# Reshaping a nanobody against a DUF2203 protein

The starting design is a nanobody that sits across helices, a strand and an adjoining loop of its target, a DUF2203 domain-containing protein from Actinomycetota.

Target: MFTLAEARSELTTLLPVLDEIVRLRADAAELAVGGSSLGGLPEFKAAQARLDELMETVQKTGAELKGFAPLLVDFPSEMDGVPVLLCWLEGDRELTWYHRADLGFAGRRPL

Starting nanobody: QVQLVESGGGLVQPGGSLRLSCAASGRVINIFADNWVRQPPGKGLEWVSGINEYGDTTTYADSVEGRFTIIRDNDKKMVYLQMTSLKTEDTAVYYCAKGFRAKSPFFFLYEGQGTQVTVSS

In silico complex, binder last:
């Protein structure tokens, strides 16, 4: 369980990891279709292995990966006794969204 | 790391039924779309069916629609392909795969080793 301050601090630490996931996801997609200047099968397998490591790093913090394309990370939290998820979506510069844990992404609101 | 293992293949007569299973292991398995693809003898890979990352939308190749059902059980970390009214042209090695899309054209990040389905009299 994160306070808002704890989640924002953790996000700062995670941003380089999340940025690398996004880059490697794009690399893997290009490699999978073949004819890529990035390489072939060995490069694809390396990208896959690195993605596995980075996703594990995110999960070890207690943050929850909720989507991969686009990348979506939730930080379990609570507001006025109500369980919420503090949401980071690919492209967000900081943690500025939440939703009730029982409503999912459709209930997303600004902080 | 995500690993996928298919099972449930075998020999079945035309008109018969078979249920394939795909067991997933790893921490981050429930954020991907799931797919079944197959490789008939002497042919390339053919997409069969998909279910989106949320589990609420399923898609099927025209050749199997109405006969095959994809099912995902996140609690058990399993994906199934329920096959009915099987035809000889369904003979293939079947693979489960996880990736970004549950539809053709397909792009897969992880795939299993495959299970043989043979439909023959």
């Amino acid at each position: 369980m994160f306070t808002l301050a704890e989640a924002r601090s953790e996000l700062t630490t995670l941003l380089p990891v999340l940025d690398e996931i996004v880059r490697l996801r794009a690399d893997a997609a290009e490699l999978a279709v073949g004819g890529s200047s990035l390489g072939g099968l060995p490069e694809f397998k390396a990208a896959q292995a690195r993605l596995d490591e980075l996703m594990e790093t995110v999960q070890k913090t207690g943050a929850e990966l909720k989507g991969f394309a686009p990348l979506l990370v939730d930080f379990p939290s609570e507001m006025d006794g109500v369980p919420v998820l503090l949401c980071w979506l690919e492209g967000d510069r900081e943690l500025t969204w939440y939703h009730r844990a029982d409503l999912g992404f459709a209930g997303r609101r600004p902080l | 790391q995500v690993q996928l293992v298919e099972s449930g293949g075998g020999l079945v007569q035309p008109g018969g039924s078979l249920r394939l299973s795909c067991a997933a292991s790893g921490r981050v398995i429930n954020i991907f779309a799931d797919n079944w693809v197959r490789q008939p003898p002497g042919k390339g890979l053919e997409w069969v069916s998909g279910i989106n990352e949320y589990g609420d939308t399923t898609t099927y190749a025209d050749s199997v629609e109405g006969r095959f059902t994809i099912i995902r059980d996140n609690d058990k970390k399993m994906v199934y392909l329920q096959m009915t009214s099987l035809k000889t042209e369904d003979t293939a090695v079947y693979y489960c795969a996880k990736g970004f899309r549950a539809k053709s054209p397909f792009f897969f990040l992880y795939e299993g080793q495959g299970t043989q389905v043979t439909v023959s009299s």

Numbering is sequential along each chain, not by an antibody scheme. Binder I31, F32, F100 and L109 gather around target F68. Binder F107 rests against target A32 and F44, while binder L109 and Y110 hydrogen-bond to target Q48 and D52, respectively. All structures and binding effects here are model predictions, and experiments might show otherwise.

Each candidate changes the best binder so far, the incumbent, and is compared with it.

## 1. A102L

What does A102L do where alanine has no stable target contact? It is computed to be neutral, so the incumbent stays. Leucine finds no lasting partner either, which probably explains the indifference.

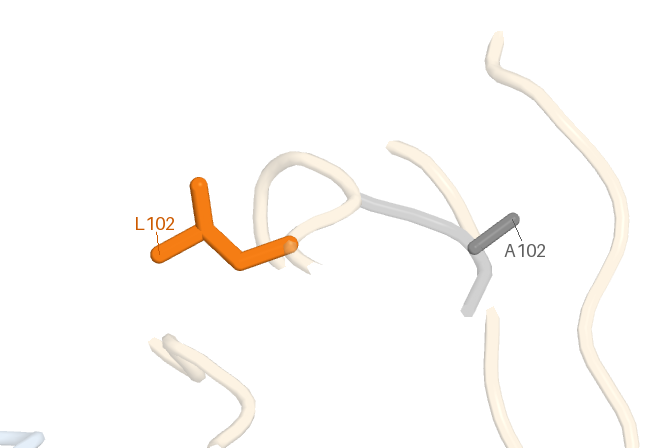
A102L, with the old side chain gray and the new one orange; target residues, blue elsewhere, are too distant to draw. In every panel, a dashed line is a polar contact in that particular model; the text counts only contacts that most of the models share.

## 2. V28T and F100I

V28 lies against target M55, Q59 and L65, and F100 against target R25, F68 and A69. How do V28T and F100I fare? The computed effect is negligible, and neither is kept. Threonine loses valine's contacts, suggesting they are dispensable here, while isoleucine retains the ring's partners.

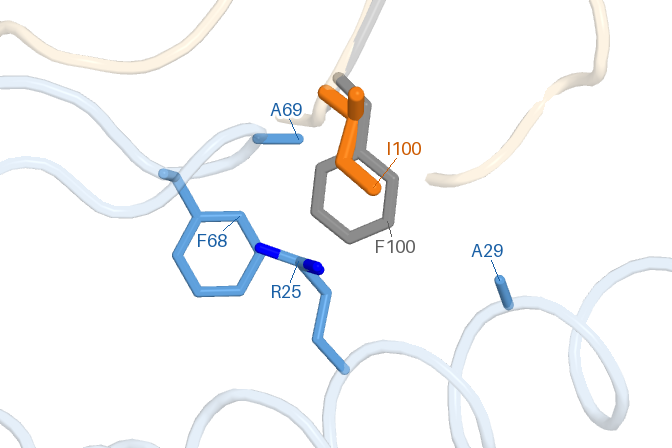
F100I beside target R25, A29, F68 and A69.

## 3. I31Y and F32L

I31 covers target L65 through F68, and F32 meets target M55 and F68. What follows from I31Y with F32L? The pair is computed to be strongly unfavorable, with no reliable placement. Tyrosine may crowd the strand, or leucine may fill the ring's space poorly.

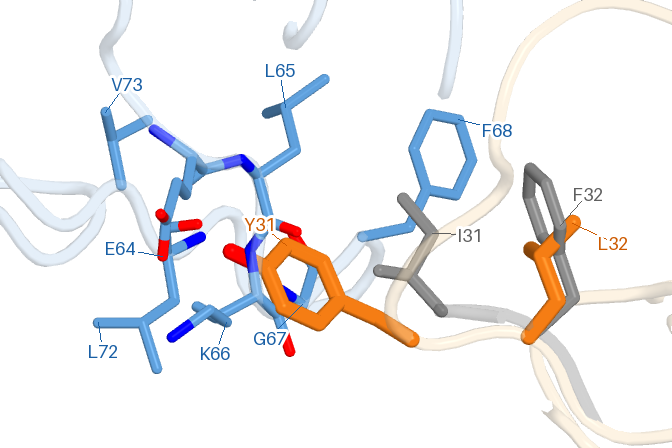
I31Y and F32L near target L65 through F68.

## 4. A33P and E53Q

Neither A33 nor E53 steadily contacts the target. Do A33P and E53Q matter? Together they are computed to be favorable, and both enter the incumbent. Q53 grazes target A69, and binder F100 gains target A28, A29 and A32, partly replacing binder F107. Proline may stiffen its loop, or removing a charge may help.

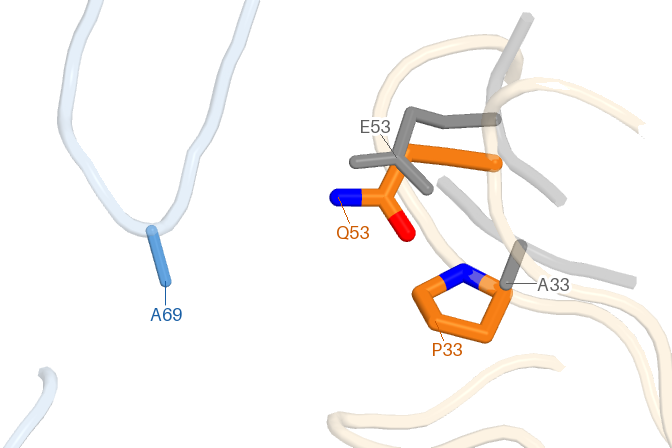
E53Q and A33P with target A69.

## 5. R101L

What happens when R101L replaces an arginine with no steady target partner? The change is computed to be favorable and is carried forward. Leucine has no steady partner either, so contacts do not explain the gain.

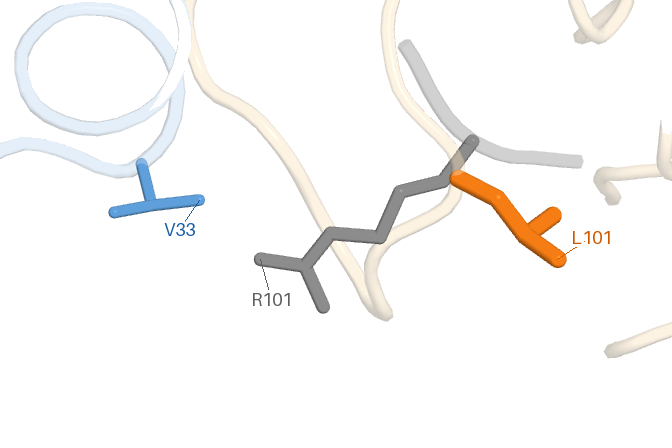
R101L near target V33.

## 6. I31E and P105F

I31 rests on target L65 through F68, while P105 skims target A32. What about I31E with P105F? This candidate is computed to be highly unfavorable and cannot be placed with confidence. Burying a charge against a largely nonpolar patch is a plausible cause, though P105F may contribute.

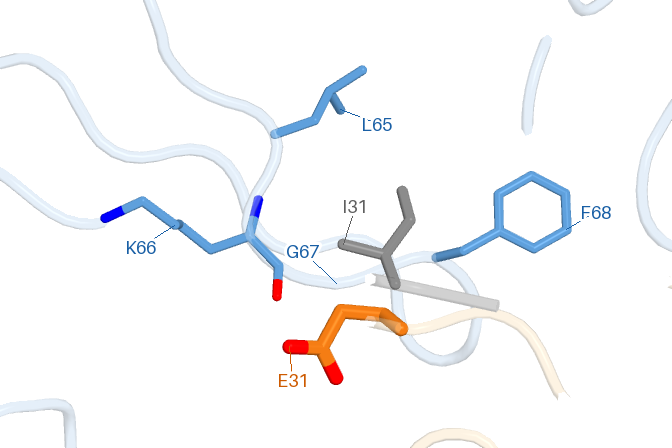
I31E beside target L65, K66, G67 and F68.

## 7. R27N and F108I

R27 forms a salt bridge with target E56 and contacts Q59, while F108 brushes target F44 and K45. How do R27N and F108I compare? They are computed to be unfavorable. N27 only grazes target Q59, and I108 target F44. The missing salt bridge is the likelier cost.

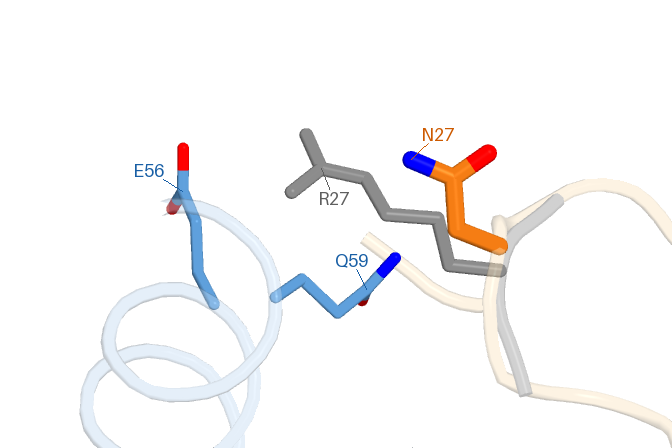
R27N with target E56 and Q59.

## 8. P105G

P105 makes only light contact with target A32, so what does P105G do? It is computed to be unfavorable. Glycine has no stable contact, the binder shifts, and its F100 and F106 lose interactions with target A32. Proline's rigidity may help position this loop.

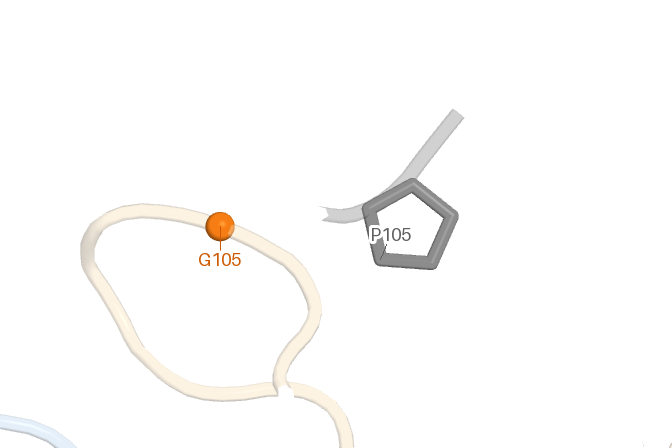
P105G, with no target residue close enough to draw.

## 9. V28F and A102L

V28 touches target Q59 and L65, and A102 just reaches target V33. What comes of enlarging both through V28F and A102L? The result is computed to be unfavorable. F28 adds target M55, but L102 has no steady partner and binder Y110 loses packing against target D52. The added bulk may disturb the fit elsewhere.

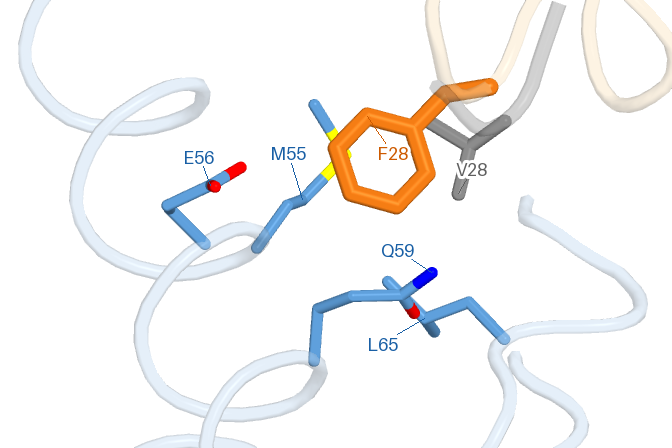
V28F among target M55, E56, Q59 and L65.

## 10. F32W and F108G

F32 sits on target M55 and F68, and F108 skims target F44 and K45. Where do F32W and F108G lead? They are computed to be strongly unfavorable. W32 adds target L51 and a hydrogen bond to D52, and G108 grazes target F44 and Q48, but the binder moves and its F100 loses target A29 and A32. Tryptophan may be too large, or glycine may loosen its loop.

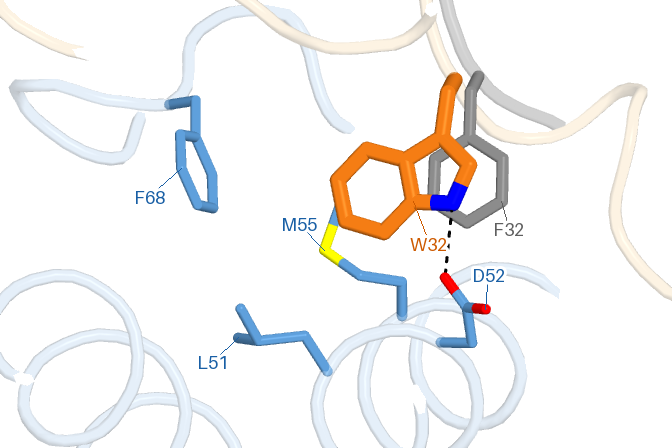
F32W with target L51, D52, M55 and F68.

## 11. Q53F and L109Q

Q53 brushes target A69, while L109 lies against target F44 and Q48, hydrogen-bonding to the latter through backbone. What do Q53F and L109Q bring? The computed effect is very unfavorable, leaving no dependable pose. Polar glutamine may suit the aromatic surface poorly, though a bulky F53 could also interfere.

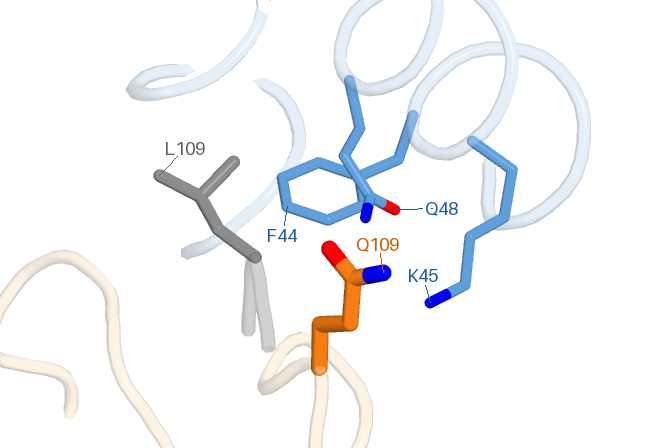
L109Q beside target F44, K45 and Q48.

## 12. R27K

R27 pairs with target E56 and leans on Q59. How does R27K, which keeps the charge, fare? It is computed to be unfavorable. Lysine retains target Q59 but loses the salt bridge, as asparagine did. Arginine's reach and broad charged tip seem to matter beyond charge alone.

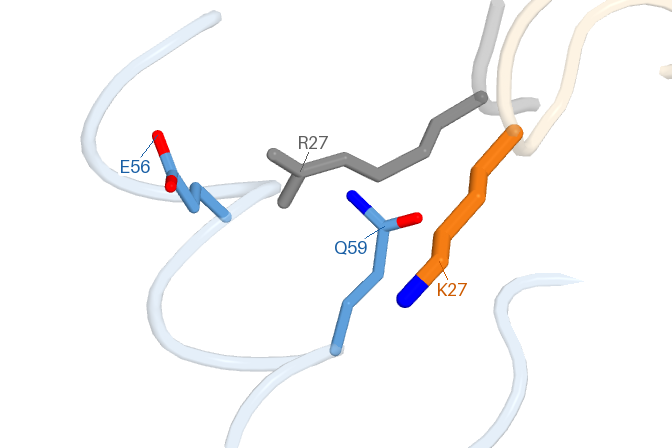
R27K with target E56 and Q59.

## 13. F100I and F106Y

F100 covers target A28, A29, A32 and F68, while F106 contacts target V33 and G34 and shares a backbone hydrogen bond with A32. What results from F100I with F106Y? The pair is computed to be unfavorable. I100 loses target A32, Y106 merely grazes target A32 and V33, and binder positions 106 and 107 both lose their backbone bonds. Since F100I was tolerated in candidate 2, tyrosine or the altered surroundings may be responsible.

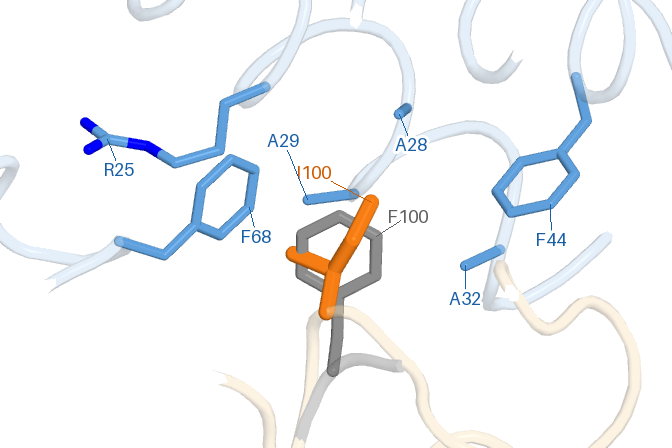
F100I among target A28, A29, A32 and F68.

## 14. I31V and F108M

I31 spans target L65 through F68, and F108 lightly meets target F44 and K45. What if I31V and F108M trim both? The candidate is computed to be strongly unfavorable, and its placement becomes uncertain. Position 31 may need isoleucine's exact shape, although methionine's part cannot be separated.

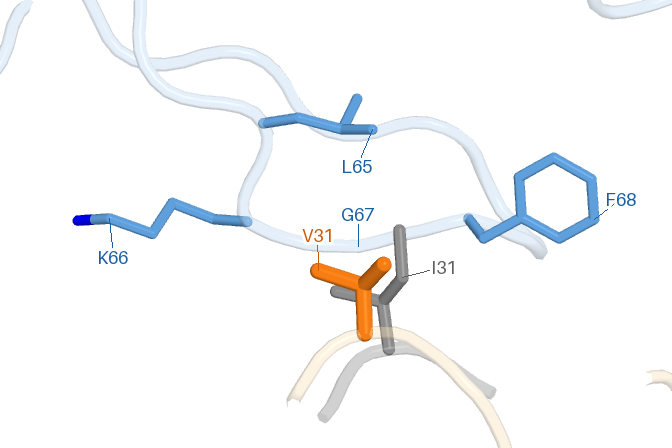
I31V beside target L65, K66, G67 and F68.

## 15. F107V

F107 contacts target L31, A32, G40, L41 and F44, with a backbone hydrogen bond to A32. What is the effect of F107V? It is computed to be about neutral and is not kept. Valine holds only target A32, but the binder shifts and its L101 reaches target A28 and A29, perhaps compensating.

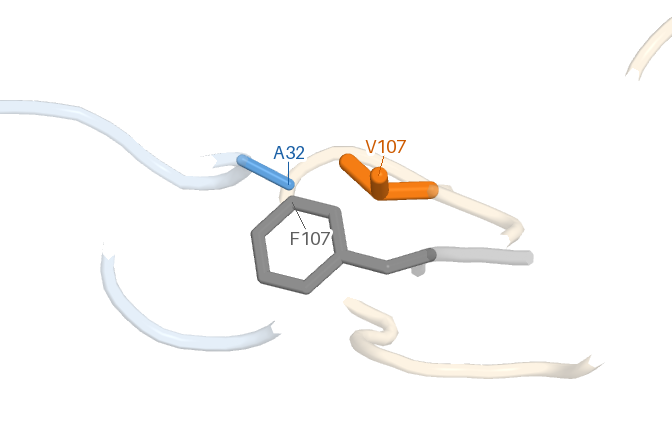
F107V next to target A32.

## 16. Y110H

Y110 rests against target D52 and hydrogen-bonds to it. How does Y110H compare? The change is computed to be highly unfavorable, with no trustworthy pose. Histidine is shorter and probably cannot reproduce the bond made by tyrosine's hydroxyl.

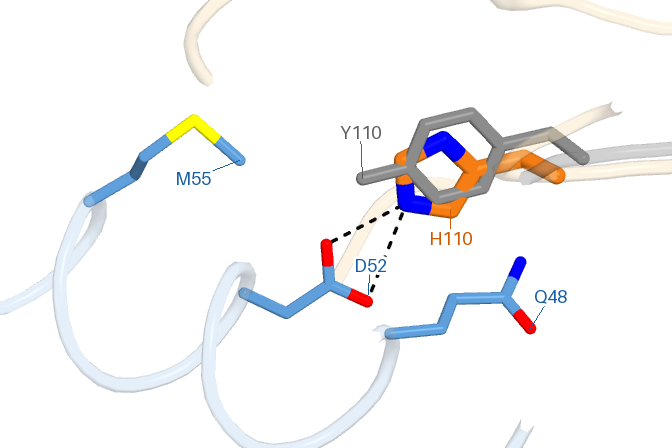
Y110H with target Q48, D52 and M55.

## 17. I29V and F106G

I29 has no stable target contact, while F106 touches target V33 and G34 and bonds to the backbone of A32. What do I29V and F106G yield? They are computed to be favorable and join the incumbent. V29 still lacks a partner and G106 only skims target A32, but binder Q1 regains target D52 and binder Q53 hydrogen-bonds to the backbone of target A69. Less bulk may let the binder settle better.

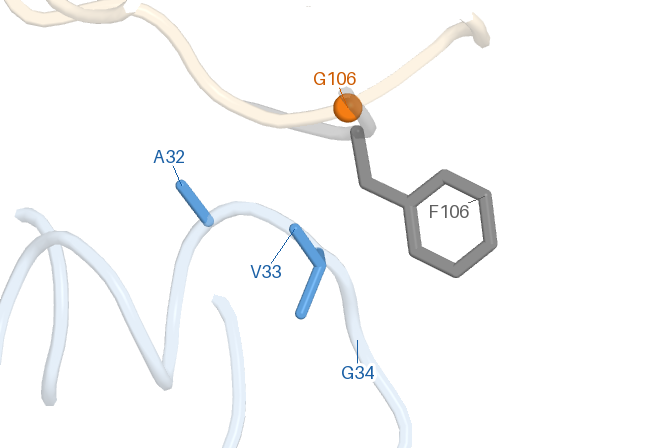
F106G near target A32, V33 and G34.

## 18. F100L and Y110P

F100 lies among target R25, A28, A29, A32 and F68, and Y110 bonds to target D52. What follows from F100L with Y110P? The combination is computed to be very unfavorable, and no reliable pose emerges. Proline, like histidine, lacks the hydroxyl and may also distort the backbone; F100L could add to the cost.

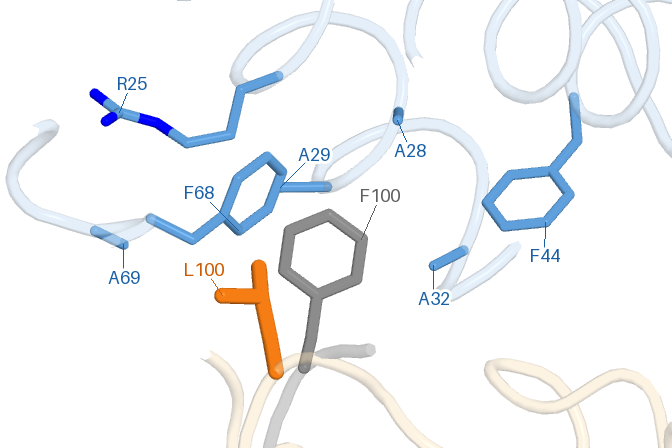
F100L among target R25, A28, A29, A32 and F68.

## 19. V28G and F100L

V28 meets target Q59 and L65, and F100 links target F68 with the helix from R25 to A32. How does V28G with F100L fare? It is computed to be unfavorable. G28 only brushes target Q59, and L100 loses target R25 and A32. Thinner packing at either site could be the reason.

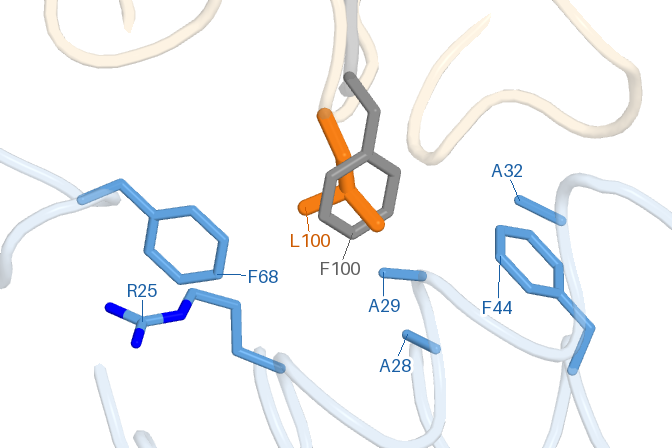
F100L with target R25, A28, A29, A32, F44 and F68.

## Which design comes out best?

Candidate 17 does, carrying I29V, A33P, E53Q, R101L and F106G. It is computed to be far more favorable than the start, with a confidently predicted interface.

Final nanobody: QVQLVESGGGLVQPGGSLRLSCAASGRVVNIFPDNWVRQPPGKGLEWVSGINQYGDTTTYADSVEGRFTIIRDNDKKMVYLQMTSLKTEDTAVYYCAKGFLAKSPGFFLYEGQGTQVTVSS

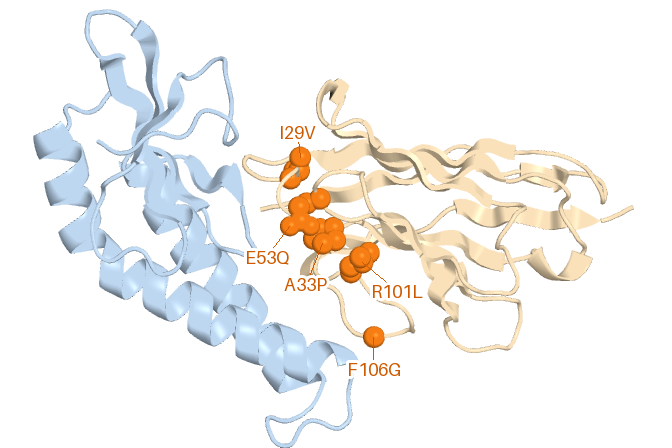
The final complex, with the target pale blue, the binder pale orange and side chains that differ from the start as orange spheres.

## What does this target want from a binder?

The predictions favor closely fitted hydrophobic side chains around target F68: isoleucine at binder position 31, phenylalanine at 32, leucine at 109 and, less strictly, phenylalanine at 100. These preferences are inferred from paired changes. Single changes support binder R27 for the salt bridge to target E56, Y110 for the hydrogen bond to target D52, and P105, probably for loop shape. Binder F107 makes broad contact yet tolerates valine.

The predictions argue against resizing the central side chains, making them polar or charged, or shortening binder R27 and Y110. Added contacts alone do not ensure better predicted binding. The computed gains come from keeping the central residues and adjusting their neighbors.